Student: The site on this DUF971 domain-containing protein mixes greasy and charged side chains along its strands, flanked by proline-bearing loops. How can an antibody Fv cover the nonpolar patches while leaving the polar groups with water or hydrogen-bond partners?

The target is: MNNLTPAQKTPQNIEVDIRQREVRITWQDGVQHTFTFDDLRRICPCAVCNELRRSDDPLRILTPDQQVVNADLLPARPVEMVGNYGLQFFWQDGHNSGIYAFDYLRQMGDGQETG

The starting design is: VH: QVQLQESGPGLVKPSQTLSLTCSFSGFSLDILGLAVGWIRQPSGKGLEWLAHIEWDDDKNYNPSLKSRLTISKDTSKNQVSLKITSVTAADTAVYFCARINTLFRVIQSWGQGTLVTVSS VL: DIQMTQSTSSLSASVGDRVTITCRASQSIINNLNWYQQKPGKAVKLLIYWASNLQSGVPSRFSGSGSGTDYTLTISSLQQEDFATYFCQQGYTSVGTFGQGTKLEIK

The two are predicted to dock like this:
């Protein structure tokens, strides 16, 4: 399942572009991925967001933070490194509990059509 | 391609203010996680990180030198400047401009350096 | 204030040798350690970031290891172009500090 090499899951560079509302990651193997803020907000890996994505309740109504479009980061504290293994994003809707591990981000990026 | 070019006075008299300018290209300081800063090296000695300035104008100074340092940027000109007040012979060094990734906390690119001599 | 110590200021070696350069931090820096190469008249070059990750374009004969307070840079088979001064730098604090440097000279 997780067959990533160290070079595939180690970032060489990360750029958080507030104006374009996207995060660009260059990996050590030379692959580059672009994540929109909306994409990142939707794939938040925190327990609450994961539970909501796994729900099979047909009557469940998504909260505003689960239906995010036009996601934005808090200007004063938009992103932090977590150790050397991931990122924590601080969204304007107050959501900030997800830790985006680099192997997770690589997997999400590899799963996107690039274009 | 990333380029950093230092510009400085070459010679400064003691007690004066040393002013340095870094002109850079190939990246923008409007990106979170990028900073431009200054490192110096006295002749035959080690490296000393002086200061850096981030995309949001957050400034970080070497604590032992903070009272003498002022860093500023002009994003429209892709320039970062450093001033060091009340210089002495101990400030004689090669001064490097550097591109710093503040998320990784690593210096990713260095300029060639410019020698500044403090002499009466 | 985190002090970085490179106990060896100068090291002599021959082409083909395996060389190890050490760096010690005054406290744990949790793999926030970077290595740089400096040659006269050249821009300083990043070799290794986060203790063990090789920077793009750096030859694979360079490697880094260590944890906590003790870190090493290894050159597996020394080449003529590797004679230079090597610095470690802690990235644990926002303003990093450097070791004193280790000059690698031709024996």
């Amino acid at each position: 399942m997780n067959n990533l090499t160290p070079a595939q899951k180690t970032p060489q560079n990360i750029e958080v572009d507030i104006r374009q509302r996207e995060v660009r990651i260059t990996w050590q193997d030379g692959v580059q991925h672009t994540f929109t803020f909306d994409d990142l907000r939707r794939i938040c890996p925190c327990a609450v967001c994961n539970e909501l994505r796994r729900s099979d309740d047909p009557l469940r109504i998504l909260t505003p933070d689960q239906q995010v479009v036009n996601a934005d980061l808090l200007p004063a504290r938009p992103v932090e490194m977590v150790g050397n293994y991931g990122l924590q994003f601080f969204w304007q809707d107050g959501h900030n509990s997800g830790i985006y591990a680099f192997d997770y981000l690589r997997q999400m990026g590899d799963g996107q059509e690039t274009g | 391609q990333v380029q950093l070019q230092e510009s400085g006075p070459g010679l400064v008299k003691p007690s004066q203010t040393l002013s340095l300018t870094c002109s850079f290209s190939g990246f923008s300081l409007d990106i979170l996680g990028l900073a431009v800063g200054w490192i110096r090296q006295p002749s035959g000695k080690g490296l000393e990180w002086l200061a850096h300035i981030e995309w949001d104008d957050d400034k970080n100074y070497n604590p032992s030198l903070k009272s003498r340092l002022t860093i500023s940027k002009d994003t429209s000109k892709n320039q970062v400047s450093l001033k060091i007040t009340s210089v002495t012979a101990a400030d004689t060094a090669v001064y490097f401009c550097a591109r710093i990734n503040t998320l990784f906390r690593v210096i990713q690119s260095w300029g060639q350096g410019t020698l500044v001599t403090v002499s009466s | 204030d985190i002090q970085m110590t490179q106990s060896t200021s100068s090291l002599s070696a021959s082409v083909g040798d395996r060389v190890t350069i050490t760096c010690r931090a005054s406290q744990s820096i949790i793999n926030n350690l970077n290595w740089y190469q400096q040659k006269p008249g050249k821009a300083v070059k990043l070799l290794i970031y986060w203790a063990s990750n090789l920077q793009s374009g750096v030859p694979s004969r360079f490697s880094g290891s260590g944890s906590g307070t003790d870190y090493t840079l290894t050159i597996s088979s020394l080449q003529q172009e590797d004679f230079a001064t090597y610095f470690c730098q802690q990235g644990y604090t926002s303003v990093g500090t450097f070791g004193q440097g280790t000059k690698l000279e031709i024996k």

Tutor: We can weigh that one mutant at a time. Every structure and binding effect we discuss is computed, not measured. Numbering runs sequentially along each chain rather than following an antibody scheme.

Student: Does light L54->R improve complementarity with the target?

Tutor: No, predicted binding is about unchanged. This CDR-L2 residue hydrogen-bonds to target Q28 through its backbone, and arginine keeps that bond, which may be why the side chain matters little. The starting sequence remains our working design.

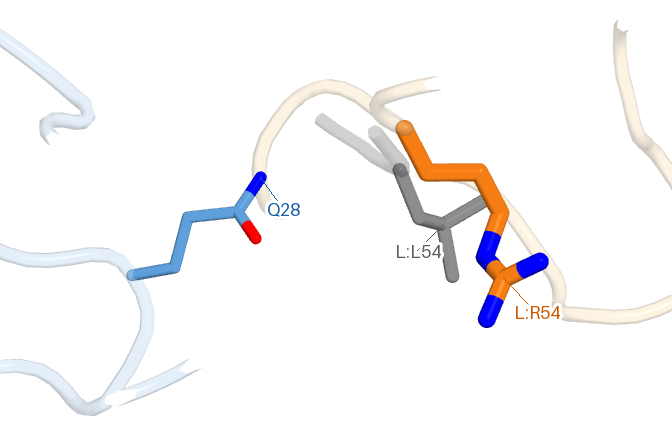
Light L54->R beside target Q28, with the old side chain gray, the new one orange and target residues blue. In every panel, a dashed line is a polar contact in that particular model; the text counts only contacts that most of the models share.

Student: How would you describe the impact of heavy N101->E?

Tutor: Strongly negative, by the prediction. In CDR-H3, asparagine hydrogen-bonds to target N13, while the mutant has no reliably modelled pose. Glutamate is longer, charged and unable to donate a side-chain hydrogen bond, so it may suit this polar contact poorly. We keep asparagine.

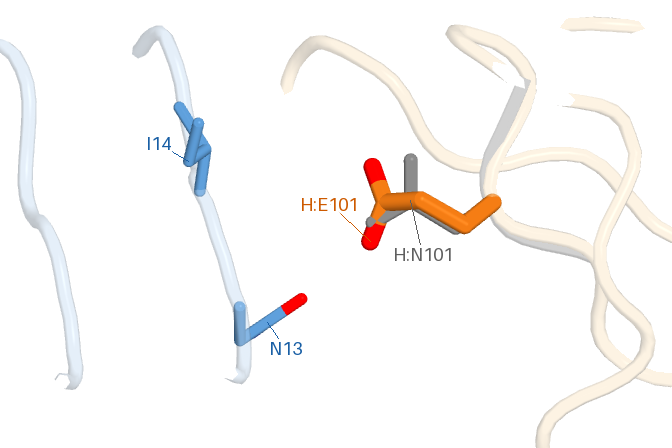
Heavy N101->E, overlaid on the earlier design's pose, with target N13 and I14.

Student: What's the likely effect of light W50->K?

Tutor: A large predicted loss in binding. The CDR-L2 tryptophan lies against target P11, M81, N84 and F102, and with lysine the complex becomes uncertain. A thin, charged chain probably cannot replace a broad ring on this largely nonpolar patch, so tryptophan stays.

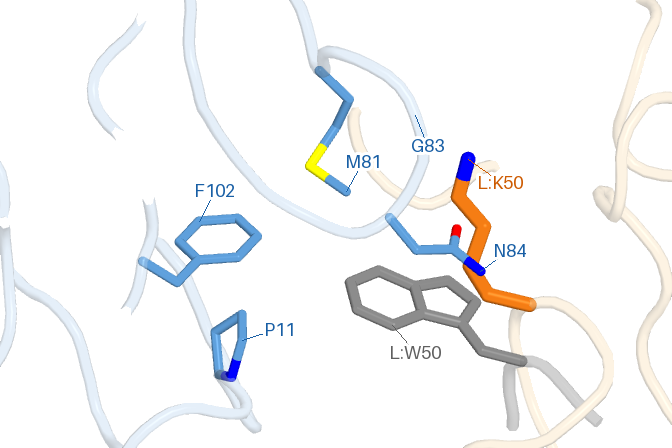
Light W50->K with target P11, M81, G83, N84 and F102.

Student: Does heavy L34->V make for a better interface?

Tutor: Yes, predicted binding improves. Neither side chain touches the target consistently from this CDR-H1 position, so the contacts don't explain the gain. The smaller, beta-branched valine might help the loop settle, but that is conjecture. It joins the working design.

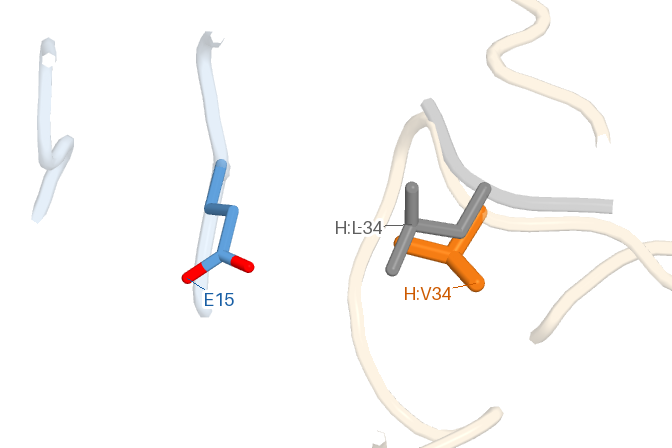
Heavy L34->V with target E15.

Student: What impact does heavy L103->N have?

Tutor: A very negative one is expected. This CDR-H3 leucine rests against target I14, whereas the asparagine mutant cannot be placed with confidence. The two are similar in size, which suggests the trouble is a polar amide facing a greasy surface. Leucine stays.

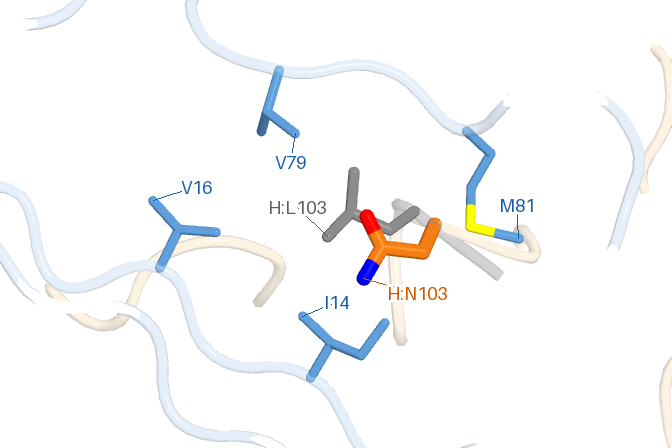
Heavy L103->N, overlaid on the earlier design's pose, with target I14, V16, V79 and M81.

Student: What should I expect from heavy W55->Y?

Tutor: A gain in predicted binding. Both rings contact target I18 from CDR-H2. The smaller tyrosine may fit more easily and expose less nonpolar surface, though the unchanged contact leaves the cause open. We carry it forward with heavy V34.

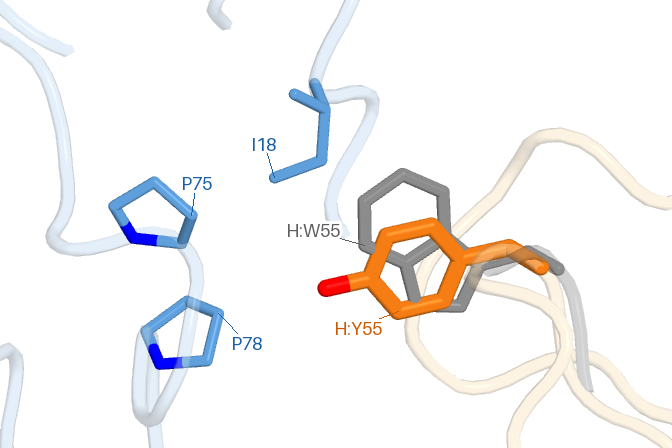
Heavy W55->Y with target I18, P75 and P78.

Student: Does heavy L103->Y improve the fit?

Tutor: No, computed binding worsens sharply. In the current working design, leucine touches target I14 and M81, and tyrosine yields no dependable pose. Its rigid ring or its hydroxyl may be hard to accommodate among those nonpolar side chains. We retain leucine.

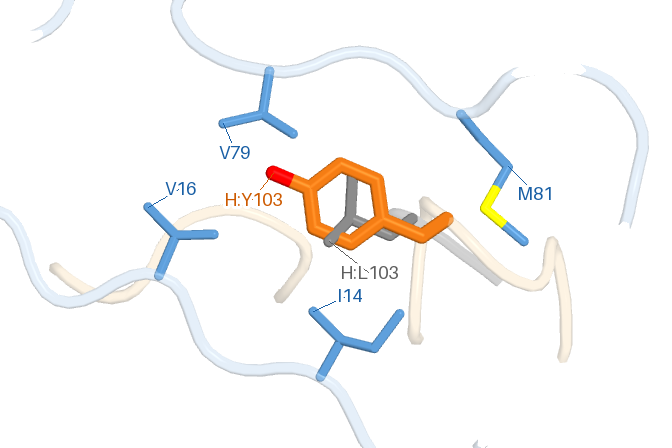
Heavy L103->Y with target I14, V16, V79 and M81.

Student: How would you rate heavy L32->D?

Tutor: As strongly negative for predicted binding. This CDR-H1 leucine forms a backbone-to-backbone hydrogen bond with target V16 and nestles against target V16, I18, P78 and V79. With aspartate, the binding arrangement is unresolved. Stripping water from a carboxylate in such greasy surroundings is probably too costly, so leucine remains.

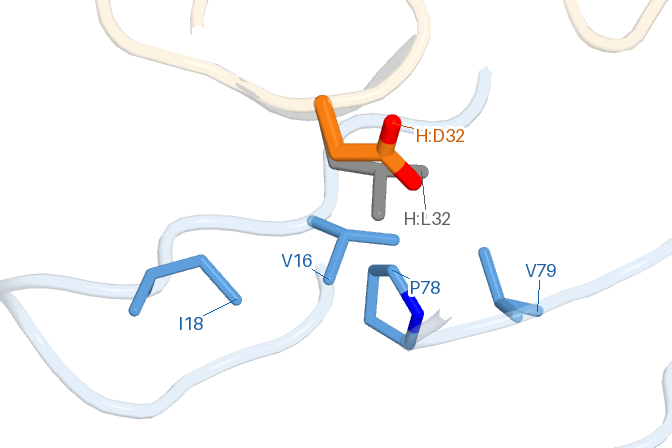
Heavy L32->D with target V16, I18, P78 and V79.

Student: What's the likely effect of heavy D30->W?

Tutor: No real change is predicted. The CDR-H1 aspartate makes a salt bridge with target R19, and tryptophan leans against that arginine instead. One interaction may roughly pay for the other. The working design keeps aspartate.

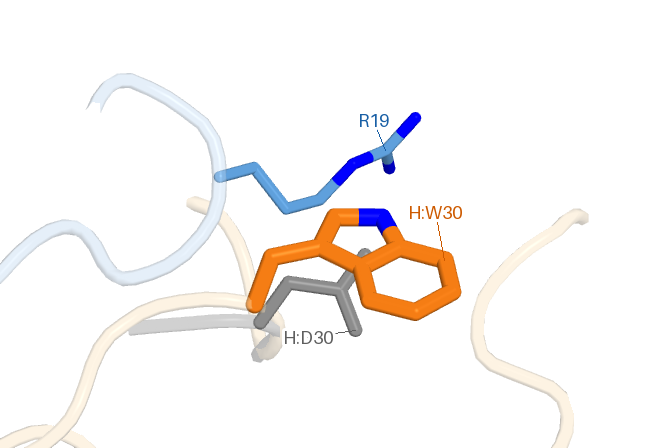
Heavy D30->W with target R19.

Student: Does light W50->Y improve complementarity?

Tutor: No, modelled binding is far worse. Tryptophan spans target P11, M81, N84 and F102, but tyrosine gives no trustworthy pose. Taken with lysine, this suggests that the patch needs the size and shape of the double ring, beyond aromatic character alone. Tryptophan stays.

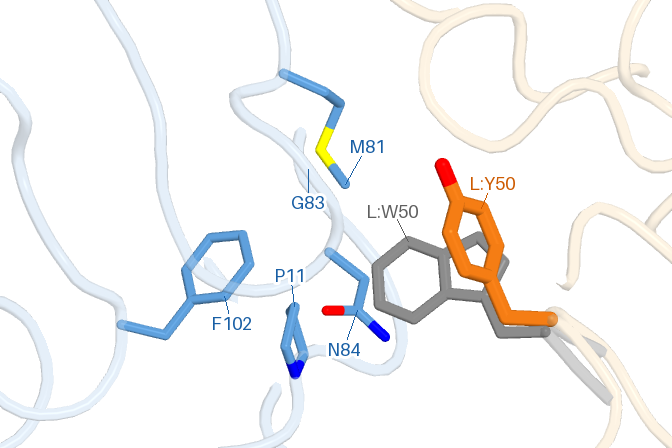
Light W50->Y with target P11, M81, G83, N84 and F102.

Student: How would you describe the impact of heavy N101->Y?

Tutor: Heavily negative, as computed. Asparagine's hydrogen bond to target N13 gives way to an uncertain complex. Tyrosine and glutamate differ chemically, but both are larger than asparagine, so the position may have room only for a compact polar group. We keep asparagine.

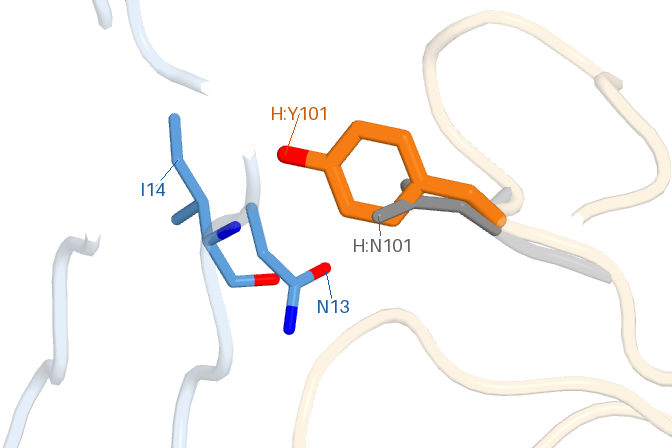
Heavy N101->Y, overlaid on the earlier design's pose, with target N13 and I14.

Student: What is heavy L32->R likely to do?

Tutor: Cause a large loss in predicted binding. No convincing pose replaces leucine's backbone bond to target V16 and its packing with target V16, I18, P78 and V79. Both charges fare badly here, pointing to a need for a nonpolar side chain. Leucine is retained.

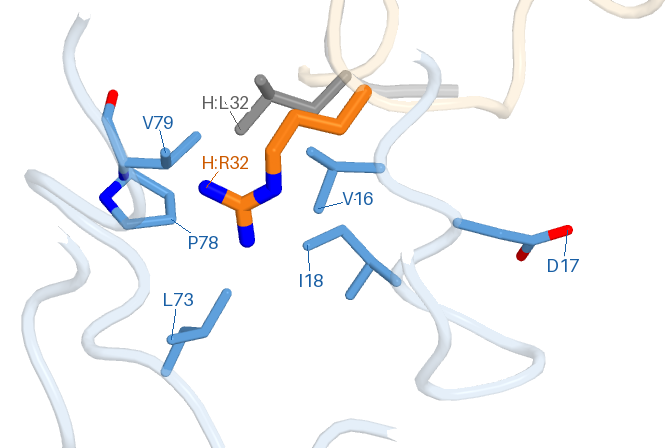
Heavy L32->R, overlaid on the earlier design's pose, with target V16, D17, I18, L73, P78 and V79.

Student: Does heavy F104->L improve the match to the target?

Tutor: Yes, predicted binding improves greatly. The CDR-H3 phenylalanine lies along target P11, Q12, N13 and I14, and leucine keeps all but Q12. Elsewhere, heavy V34 now touches target E15, while heavy N101 and Q108 gain hydrogen bonds to the backbone of target I14 and Q12, respectively. Heavy Y55 loses its contact with target I18, and light Y49 its hydrogen bond to target Q28.

The smaller side chain plausibly lets CDR-H3 settle closer to the target strand, where the new bonds outweigh those losses. Leucine enters the working design.

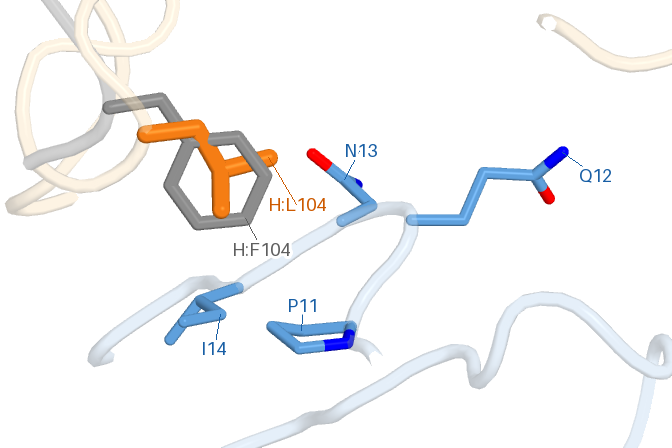
Heavy F104->L with target P11, Q12, N13 and I14.

Student: What impact does heavy L103->F have?

Tutor: A negligible one, in the prediction. Phenylalanine keeps leucine's contacts with target I14 and M81 and adds target V16, V79 and L87. However, heavy L104 gives up target N13 and I14 while gaining Q12, so the changes may cancel. The contrast with tyrosine hints that its hydroxyl is the problem, although that mutant also lacks heavy F104->L. We stay with leucine.

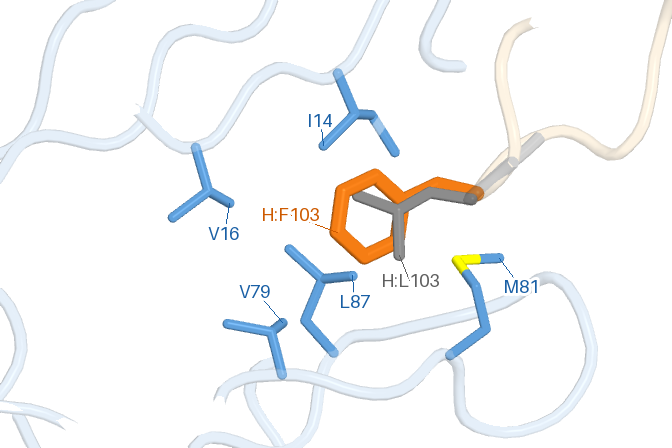
Heavy L103->F with target I14, V16, V79, M81 and L87.

Student: Which design comes out best overall?

Tutor: The one combining heavy L34->V, W55->Y and F104->L. It is predicted to bind far better than the start, with a confidently modelled interface.

Its sequence is: VH: QVQLQESGPGLVKPSQTLSLTCSFSGFSLDILGVAVGWIRQPSGKGLEWLAHIEYDDDKNYNPSLKSRLTISKDTSKNQVSLKITSVTAADTAVYFCARINTLLRVIQSWGQGTLVTVSS VL: DIQMTQSTSSLSASVGDRVTITCRASQSIINNLNWYQQKPGKAVKLLIYWASNLQSGVPSRFSGSGSGTDYTLTISSLQQEDFATYFCQQGYTSVGTFGQGTKLEIK

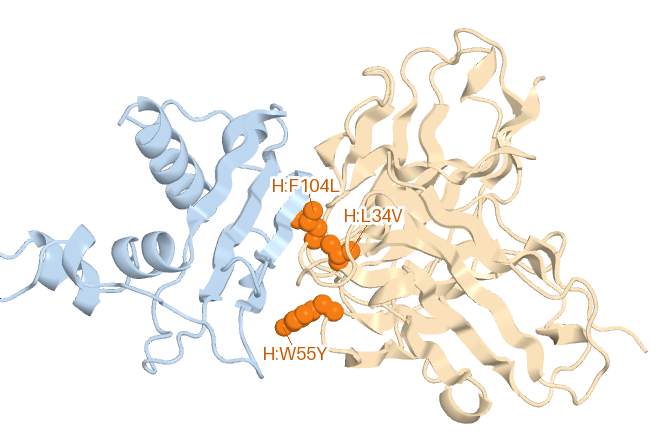
The whole final complex, with the target pale blue, the binder pale orange and side chains that differ from the start as orange spheres.

Student: So what does this target want from a binder?

Tutor: The predictions favor nonpolar anchors beside hydrogen bonds to the target's backbone. They prefer leucine at heavy 32, against target V16, P78 and V79; leucine or phenylalanine at heavy 103, against target I14 and M81; and tryptophan at light 50, over target P11, M81 and N84.

Along the target strand, they favor compact asparagine at heavy 101, bonding to target N13 and the I14 backbone, and leucine over phenylalanine at heavy 104. Heavy V34 and Y55 help for less evident reasons, while heavy 30 and light 54 each tolerate a very different side chain.

They argue against charge at heavy 32, polar groups at heavy 103, lysine or tyrosine at light 50, and larger residues at heavy 101. Extra bulk and extra contacts do not by themselves bring better predicted binding.